# Design review: a nanobody against translation initiation factor IF-1

The target is bacterial translation initiation factor IF-1.

Target sequence: MQKRDEIEIEGKVIDVLPNTLFRVEIEKSLDVPELVGRVILCHISGKMRMHYIRLLEGDRVRAEMSPKYDLDKGRITFRLK

Starting nanobody (VHH), numbered sequentially along the chain: QLQLVETGGGLVKPGGSLRLSCVVSGFTISNQFMAWVRQAPGKELEWVSTIYTGSGASYYEDSVRGRFTISTDNAKNTLYLQMSSLKPEDTAVYYCARYAYDPETGRSYFDPWGQGTQVTVSS

All structures and outcomes here are computed predictions, and none rests on a binding measurement.

## Trial 1: Y99L

Y99 in the binder's CDR3 hydrogen bonds to the backbone of target P67 and packs against target Y69 and L71. With leucine in its place, the design scores below the reference (the best design so far, here the starting one). The variant has no reliable binding pose, so its contacts are unknown. Leucine lacks both the hydroxyl and the aromatic ring, and either loss could matter.

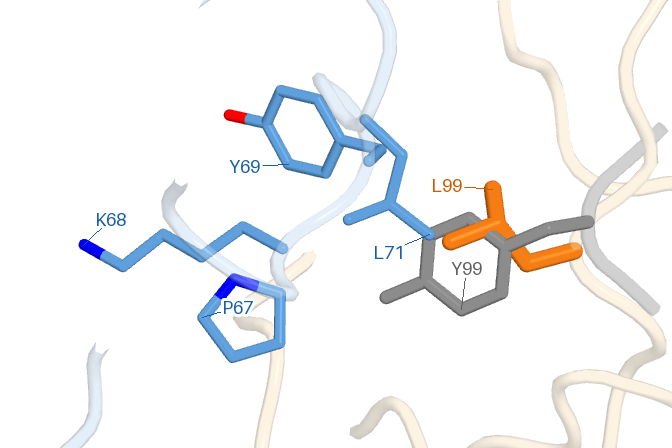
Y99L beside target P67, K68, Y69 and L71, with the old side chain in gray, the new one in orange and target residues in blue. The close-ups each come from a single predicted structure, whose polar contacts are dashed; the text follows the consensus of the predictions, so the two can differ.

## Trial 2: S108D

Binder S108, also in CDR3, lies against target L71 and D72 and forms a backbone hydrogen bond with D72. Predicted affinity falls sharply when it becomes aspartate. The complex is not modelled with confidence, but a likely cause is repulsion between the new carboxylate and target D72.

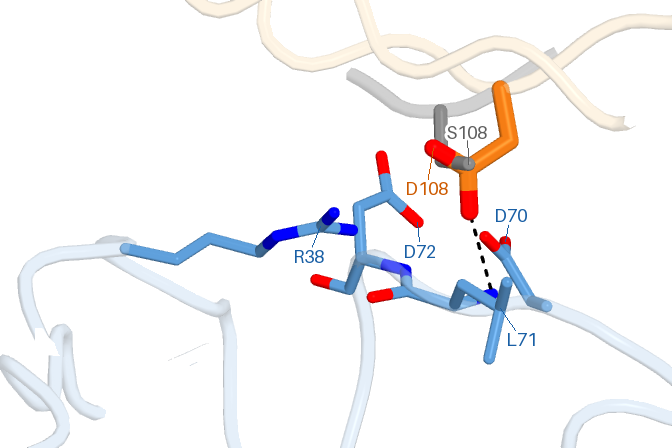
S108D with target R38, D70, L71 and D72.

## Trial 3: S58D

This mutation puts a negative charge at CDR2 residue S58, which has no consistent contact with the target. Predicted binding is essentially unchanged, and the reference keeps serine. The aspartate only grazes target R4, apparently too loosely to profit from the opposite charge.

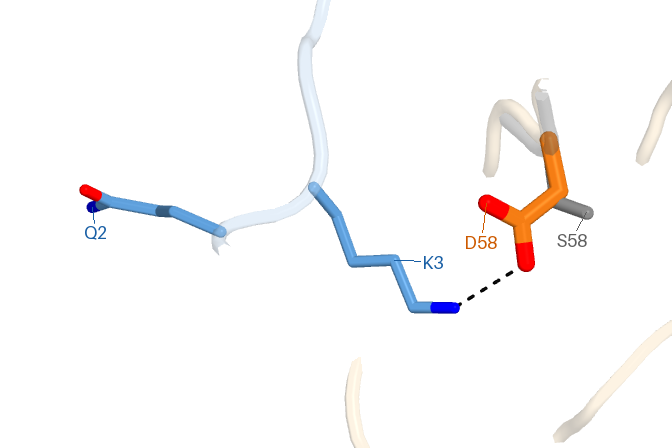
S58D with target Q2 and K3.

## Trial 4: Y99W

Tryptophan brings a larger ring to binder Y99, which contacts target P67, Y69 and L71. The predicted effect is strongly negative. No dependable pose emerges. Tryptophan probably cannot reproduce the hydroxyl's bond to the target P67 backbone and may crowd the site, so aromatic character alone seems insufficient.

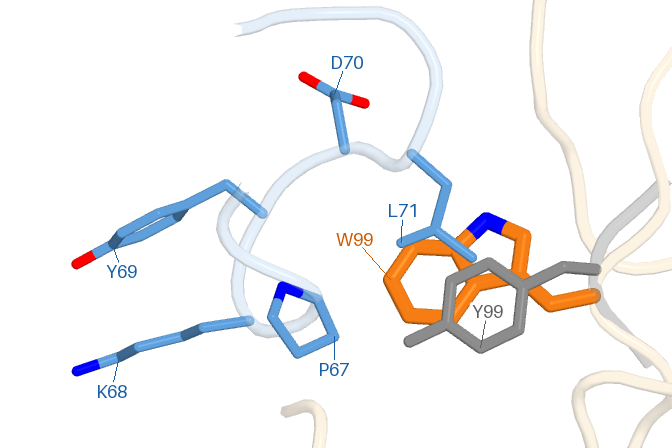
Y99W alongside the target stretch from P67 to L71.

## Trial 5: Y59F+Y99L

Y59F removes the hydroxyl from a CDR2 tyrosine that rests on target D5, I7 and P67, while Y99L again removes the CDR3 tyrosine that bonds to the target P67 backbone. The pair scores far below the reference, and its placement on the target is uncertain. Because the drop exceeds that of Y99L alone, Y59F seems to add a cost in this background, although the known contacts show no specific role for its hydroxyl.

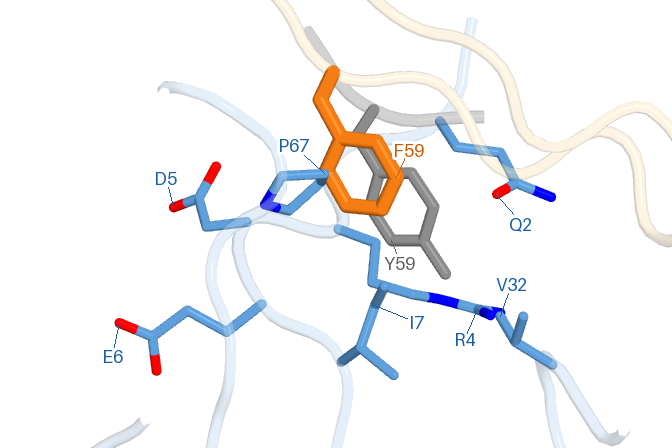
Y59F among target residues including D5, E6, I7, V32 and P67.

## Trial 6: G106E

Glutamate replaces CDR3 residue G106, which only brushes target V39 and D72. Predicted affinity rises, and G106E becomes part of the reference.

E106 forms a salt bridge with target R23 and packs against target V39, while binder Y52 in CDR2 gains a contact with target P33. Glutamate plausibly suits this site because its methylene groups can cover the valine while its carboxylate reaches the arginine. Unlike the charge added in trial 2, this one has a positive partner.

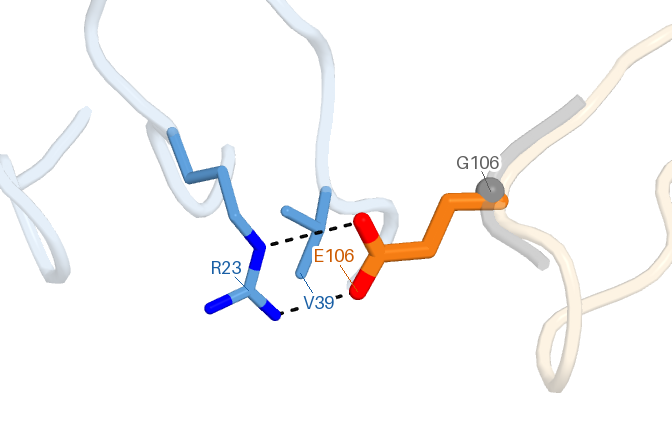
G106E with target R23 and V39.

## Trial 7: T28S

Binder T28 in CDR1 makes no lasting contact with the target, and serine removes one methyl group from it. The variant scores about level with the reference and is not carried forward. S28 makes no steady contact either, as expected for a conservative change away from the interface.

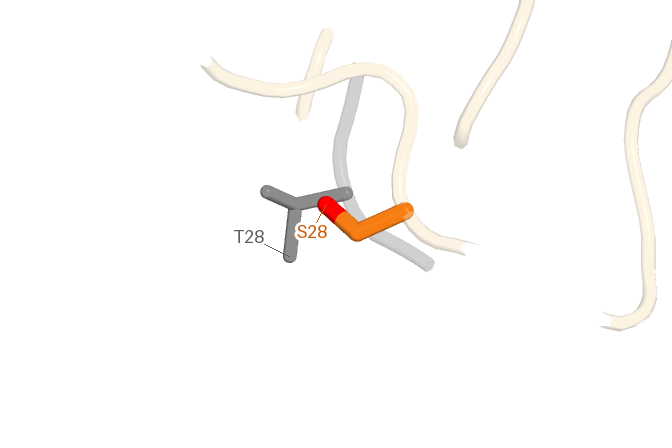
T28S, with no target residue close enough to be drawn.

## Trial 8: Y99N+Y101L

Two CDR3 tyrosines change together. In the reference, Y99 bonds to the target P67 backbone and touches target L71, while Y101 lies against target R38 and bonds to the target V39 backbone. The pair is predicted to destabilize the complex greatly, and no trustworthy pose is found. Asparagine is probably too short to replace the first hydrogen bond, and a leucine side chain cannot make the second. This trial does not separate their effects.

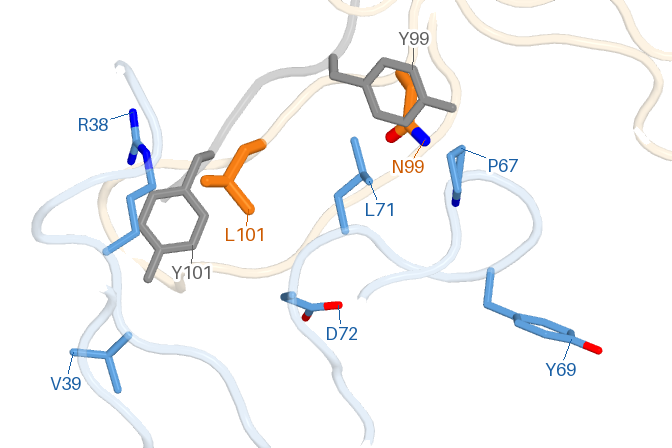
Y99N+Y101L with target R38, V39, P67, Y69, L71 and D72.

## Trial 9: S55T

S55 in the binder's CDR2 hydrogen bonds to the backbone of target D31, in a loop. With threonine there, the predicted effect is about neutral, and the reference stays as it is. T55 makes the same bond, which suggests that the site has room for an extra methyl group beside the hydroxyl.

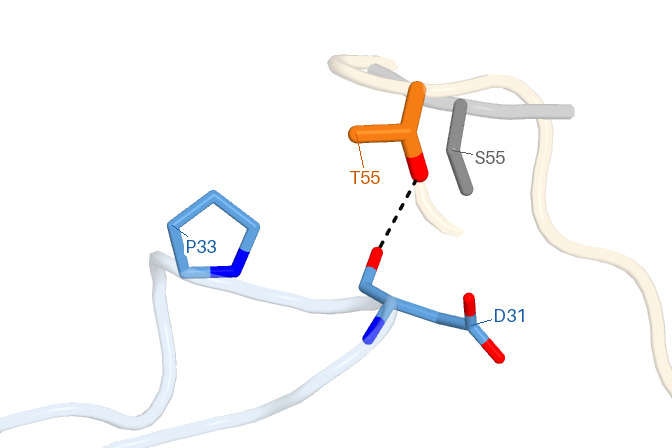
S55T with target D31 and P33.

## Trial 10: Y101L

Leucine now replaces binder Y101 alone, removing the tyrosine that packs against target R38 and bonds to the target V39 backbone. Predicted binding is greatly reduced. The new contacts cannot be assigned, but this mutation is enough for a large loss without Y99N. The target strand here seems to favor a flat ring along the arginine and a hydroxyl at the backbone, and leucine offers neither.

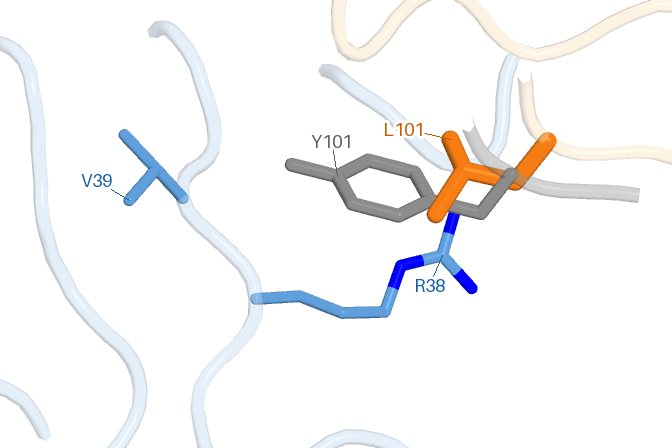
Y101L with target R38 and V39.

## Trial 11: F33Y

Binder F33 in CDR1 sits in a hydrophobic patch formed by target I7, V32, L35 and L71. Adding a hydroxyl to its ring makes predicted affinity fall steeply. The binder can no longer be placed with confidence. The hydroxyl probably lacks room, or is buried among nonpolar side chains without a hydrogen bond partner.

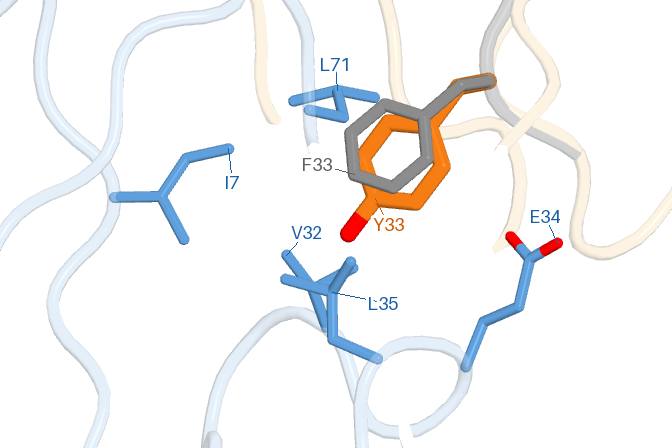
F33Y, laid onto the earlier design's pose, with target I7, V32, E34, L35 and L71.

## Trial 12: F33R

Arginine replaces the same phenylalanine, opposite target I7, V32, L35 and L71. This design scores far below the reference and yields no reliable pose. Burying a charge in a hydrophobic patch is generally costly, and nearby target E34 apparently does not compensate.

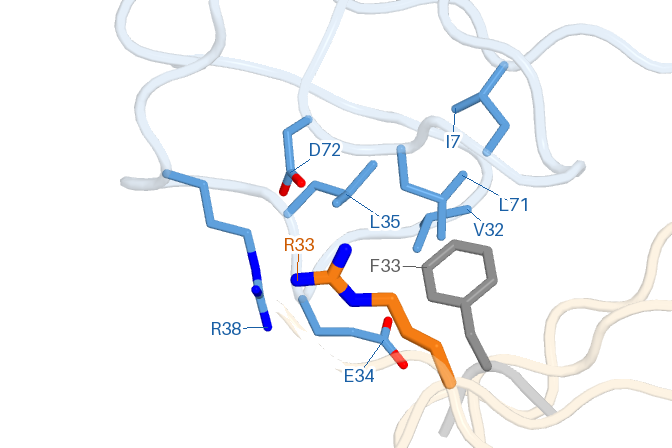
F33R among target I7, V32, E34, L35, R38, L71 and D72.

## Trial 13: S58G+Y101Q

Glycine replaces CDR2 residue S58, which only skims target R4 in the reference, and glutamine replaces binder Y101 against target R38 and V39. Together they have a strongly negative predicted effect, with the binding geometry left unresolved. Given trial 10, loss of the tyrosine is a plausible cause, but glycine could also loosen CDR2, and neither mutation is tested alone.

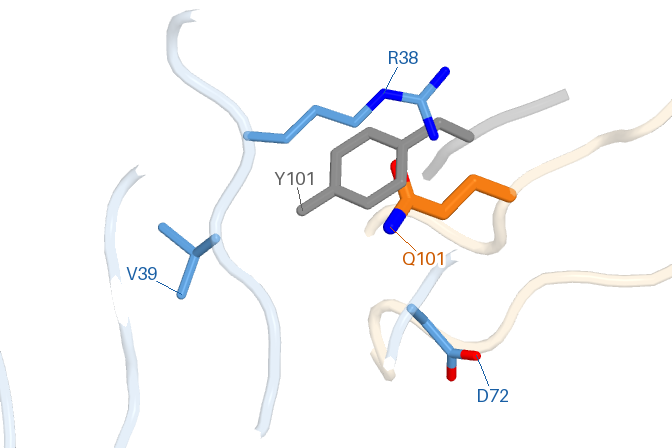
Y101Q with target R38, V39 and D72.

## Trial 14: F33L

Leucine takes the place of binder F33, whose ring contacts target I7, V32, L35 and L71. The mutation is predicted to stabilize the complex, and it joins G106E in the reference.

L33 still packs against target V32 and L71 but no longer against I7 or L35, so the contacts alone do not explain the gain. A smaller nonpolar side chain may let the surrounding interface settle with less strain. That reading also fits the losses with tyrosine and arginine, both longer and more polar than phenylalanine.

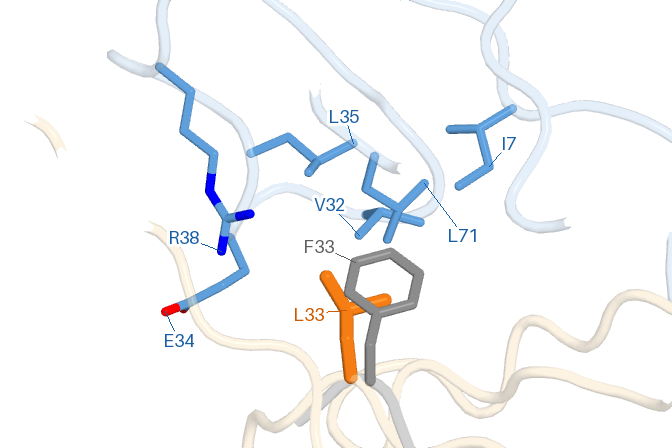
F33L with target I7, V32, E34, L35, R38 and L71.

## Trial 15: A100N+S108T

Both mutations enlarge small CDR3 residues. A100 has no steady target contact, whereas S108 lies against target L71 and D72 and makes a backbone hydrogen bond to D72. Predicted binding is much reduced, and no pose is secure enough to interpret. The branched threonine may disturb that close backbone approach, or asparagine may alter the shape of CDR3, but the loss cannot be assigned to either.

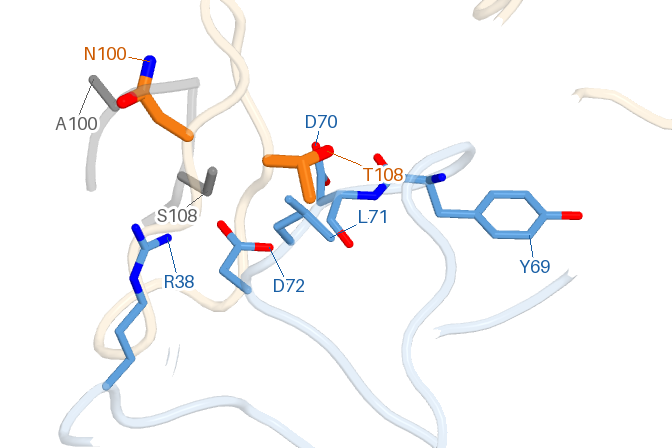
A100N+S108T, laid onto the earlier design's pose, with target R38, Y69, D70, L71 and D72.

## Trial 16: Y101D

Aspartate replaces binder Y101, the residue that lies along target R38 and bonds to the target V39 backbone. Predicted affinity falls a long way, and the contacts become uncertain. Although aspartate could in principle pair with the arginine, it gives up the ring's packing surface and is probably too short to reach the backbone.

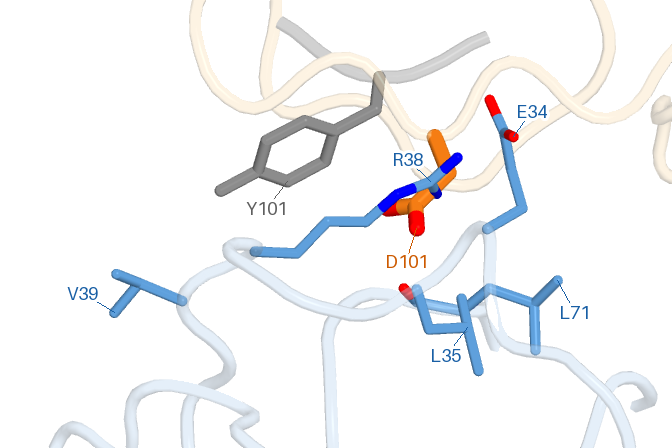
Y101D, laid onto the earlier design's pose, with target E34, L35, R38, V39 and L71.

## Trial 17: S55T+P103K

Threonine replaces CDR2 residue S55, which bonds to the target D31 backbone, and lysine replaces CDR3 residue P103, which has no consistent target contact. The pair scores above the reference, and both mutations are kept.

T55 retains the hydrogen bond and now also packs against target D31, while K103 makes no steady contact. The added packing may help, or replacing proline with lysine may change the conformation or charge of CDR3 favorably. S55T was neutral on an earlier reference and P103K is never tested alone, so the source of the gain remains open.

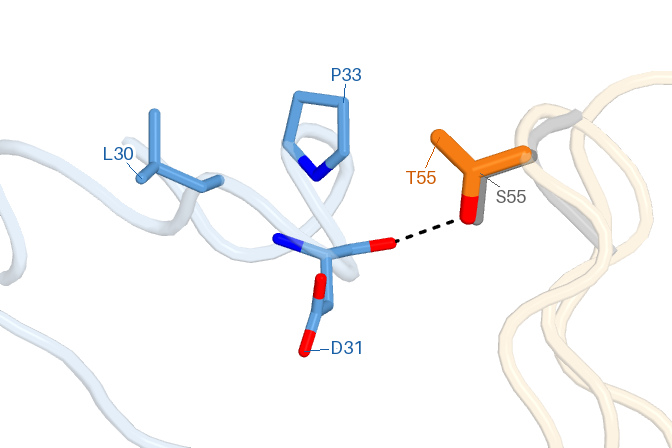
S55T with target L30, D31 and P33.

## The final design and what the target wants

The best design overall carries F33L+S55T+P103K+G106E. It scores far above the starting nanobody, and its interface is predicted with confidence.

Final sequence: QLQLVETGGGLVKPGGSLRLSCVVSGFTISNQLMAWVRQAPGKELEWVSTIYTGTGASYYEDSVRGRFTISTDNAKNTLYLQMSSLKPEDTAVYYCARYAYDKETERSYFDPWGQGTQVTVSS

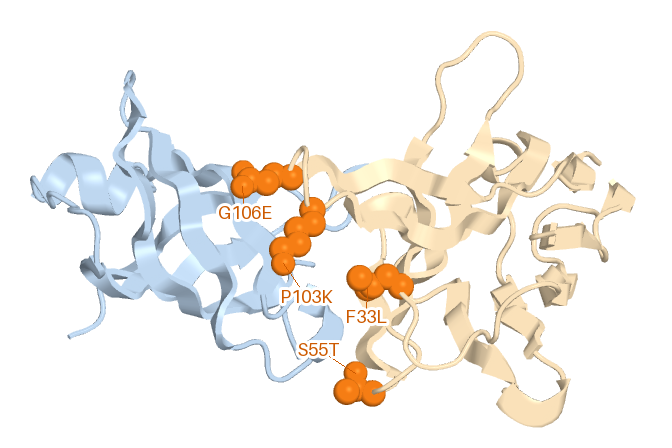
The whole final complex, with the target in pale blue, the binder in pale orange and the side chains of F33L+S55T+P103K+G106E as orange spheres.

The predictions favor tyrosines at binder positions 99 and 101, where each combines packing with a hydrogen bond to the target backbone, at P67 and V39 respectively. Every variant that replaces either one has reduced predicted binding. Elsewhere in CDR3 they favor glutamate at 106, paired with target R23, and a small serine at 108, close against target L71 and D72.

At binder position 33, the predictions call for a nonpolar side chain facing target V32 and L71, with leucine preferred to phenylalanine. Position 55 accepts serine or threonine for the bond to target D31, and tyrosine remains the safer choice at 59. Binder W47, T50, Y52 and A57 add packing, Y60 makes a backbone hydrogen bond to target D5, and binder R65 and R107 form salt bridges with target D5 and D72 respectively, but no trial tests these positions.

The changes to avoid, on these predictions, are long polar or charged side chains at binder position 33, an acid at 108, and any loss of the tyrosines at 99 and 101. Single mutations at the peripheral positions 28 and 58 make little predicted difference.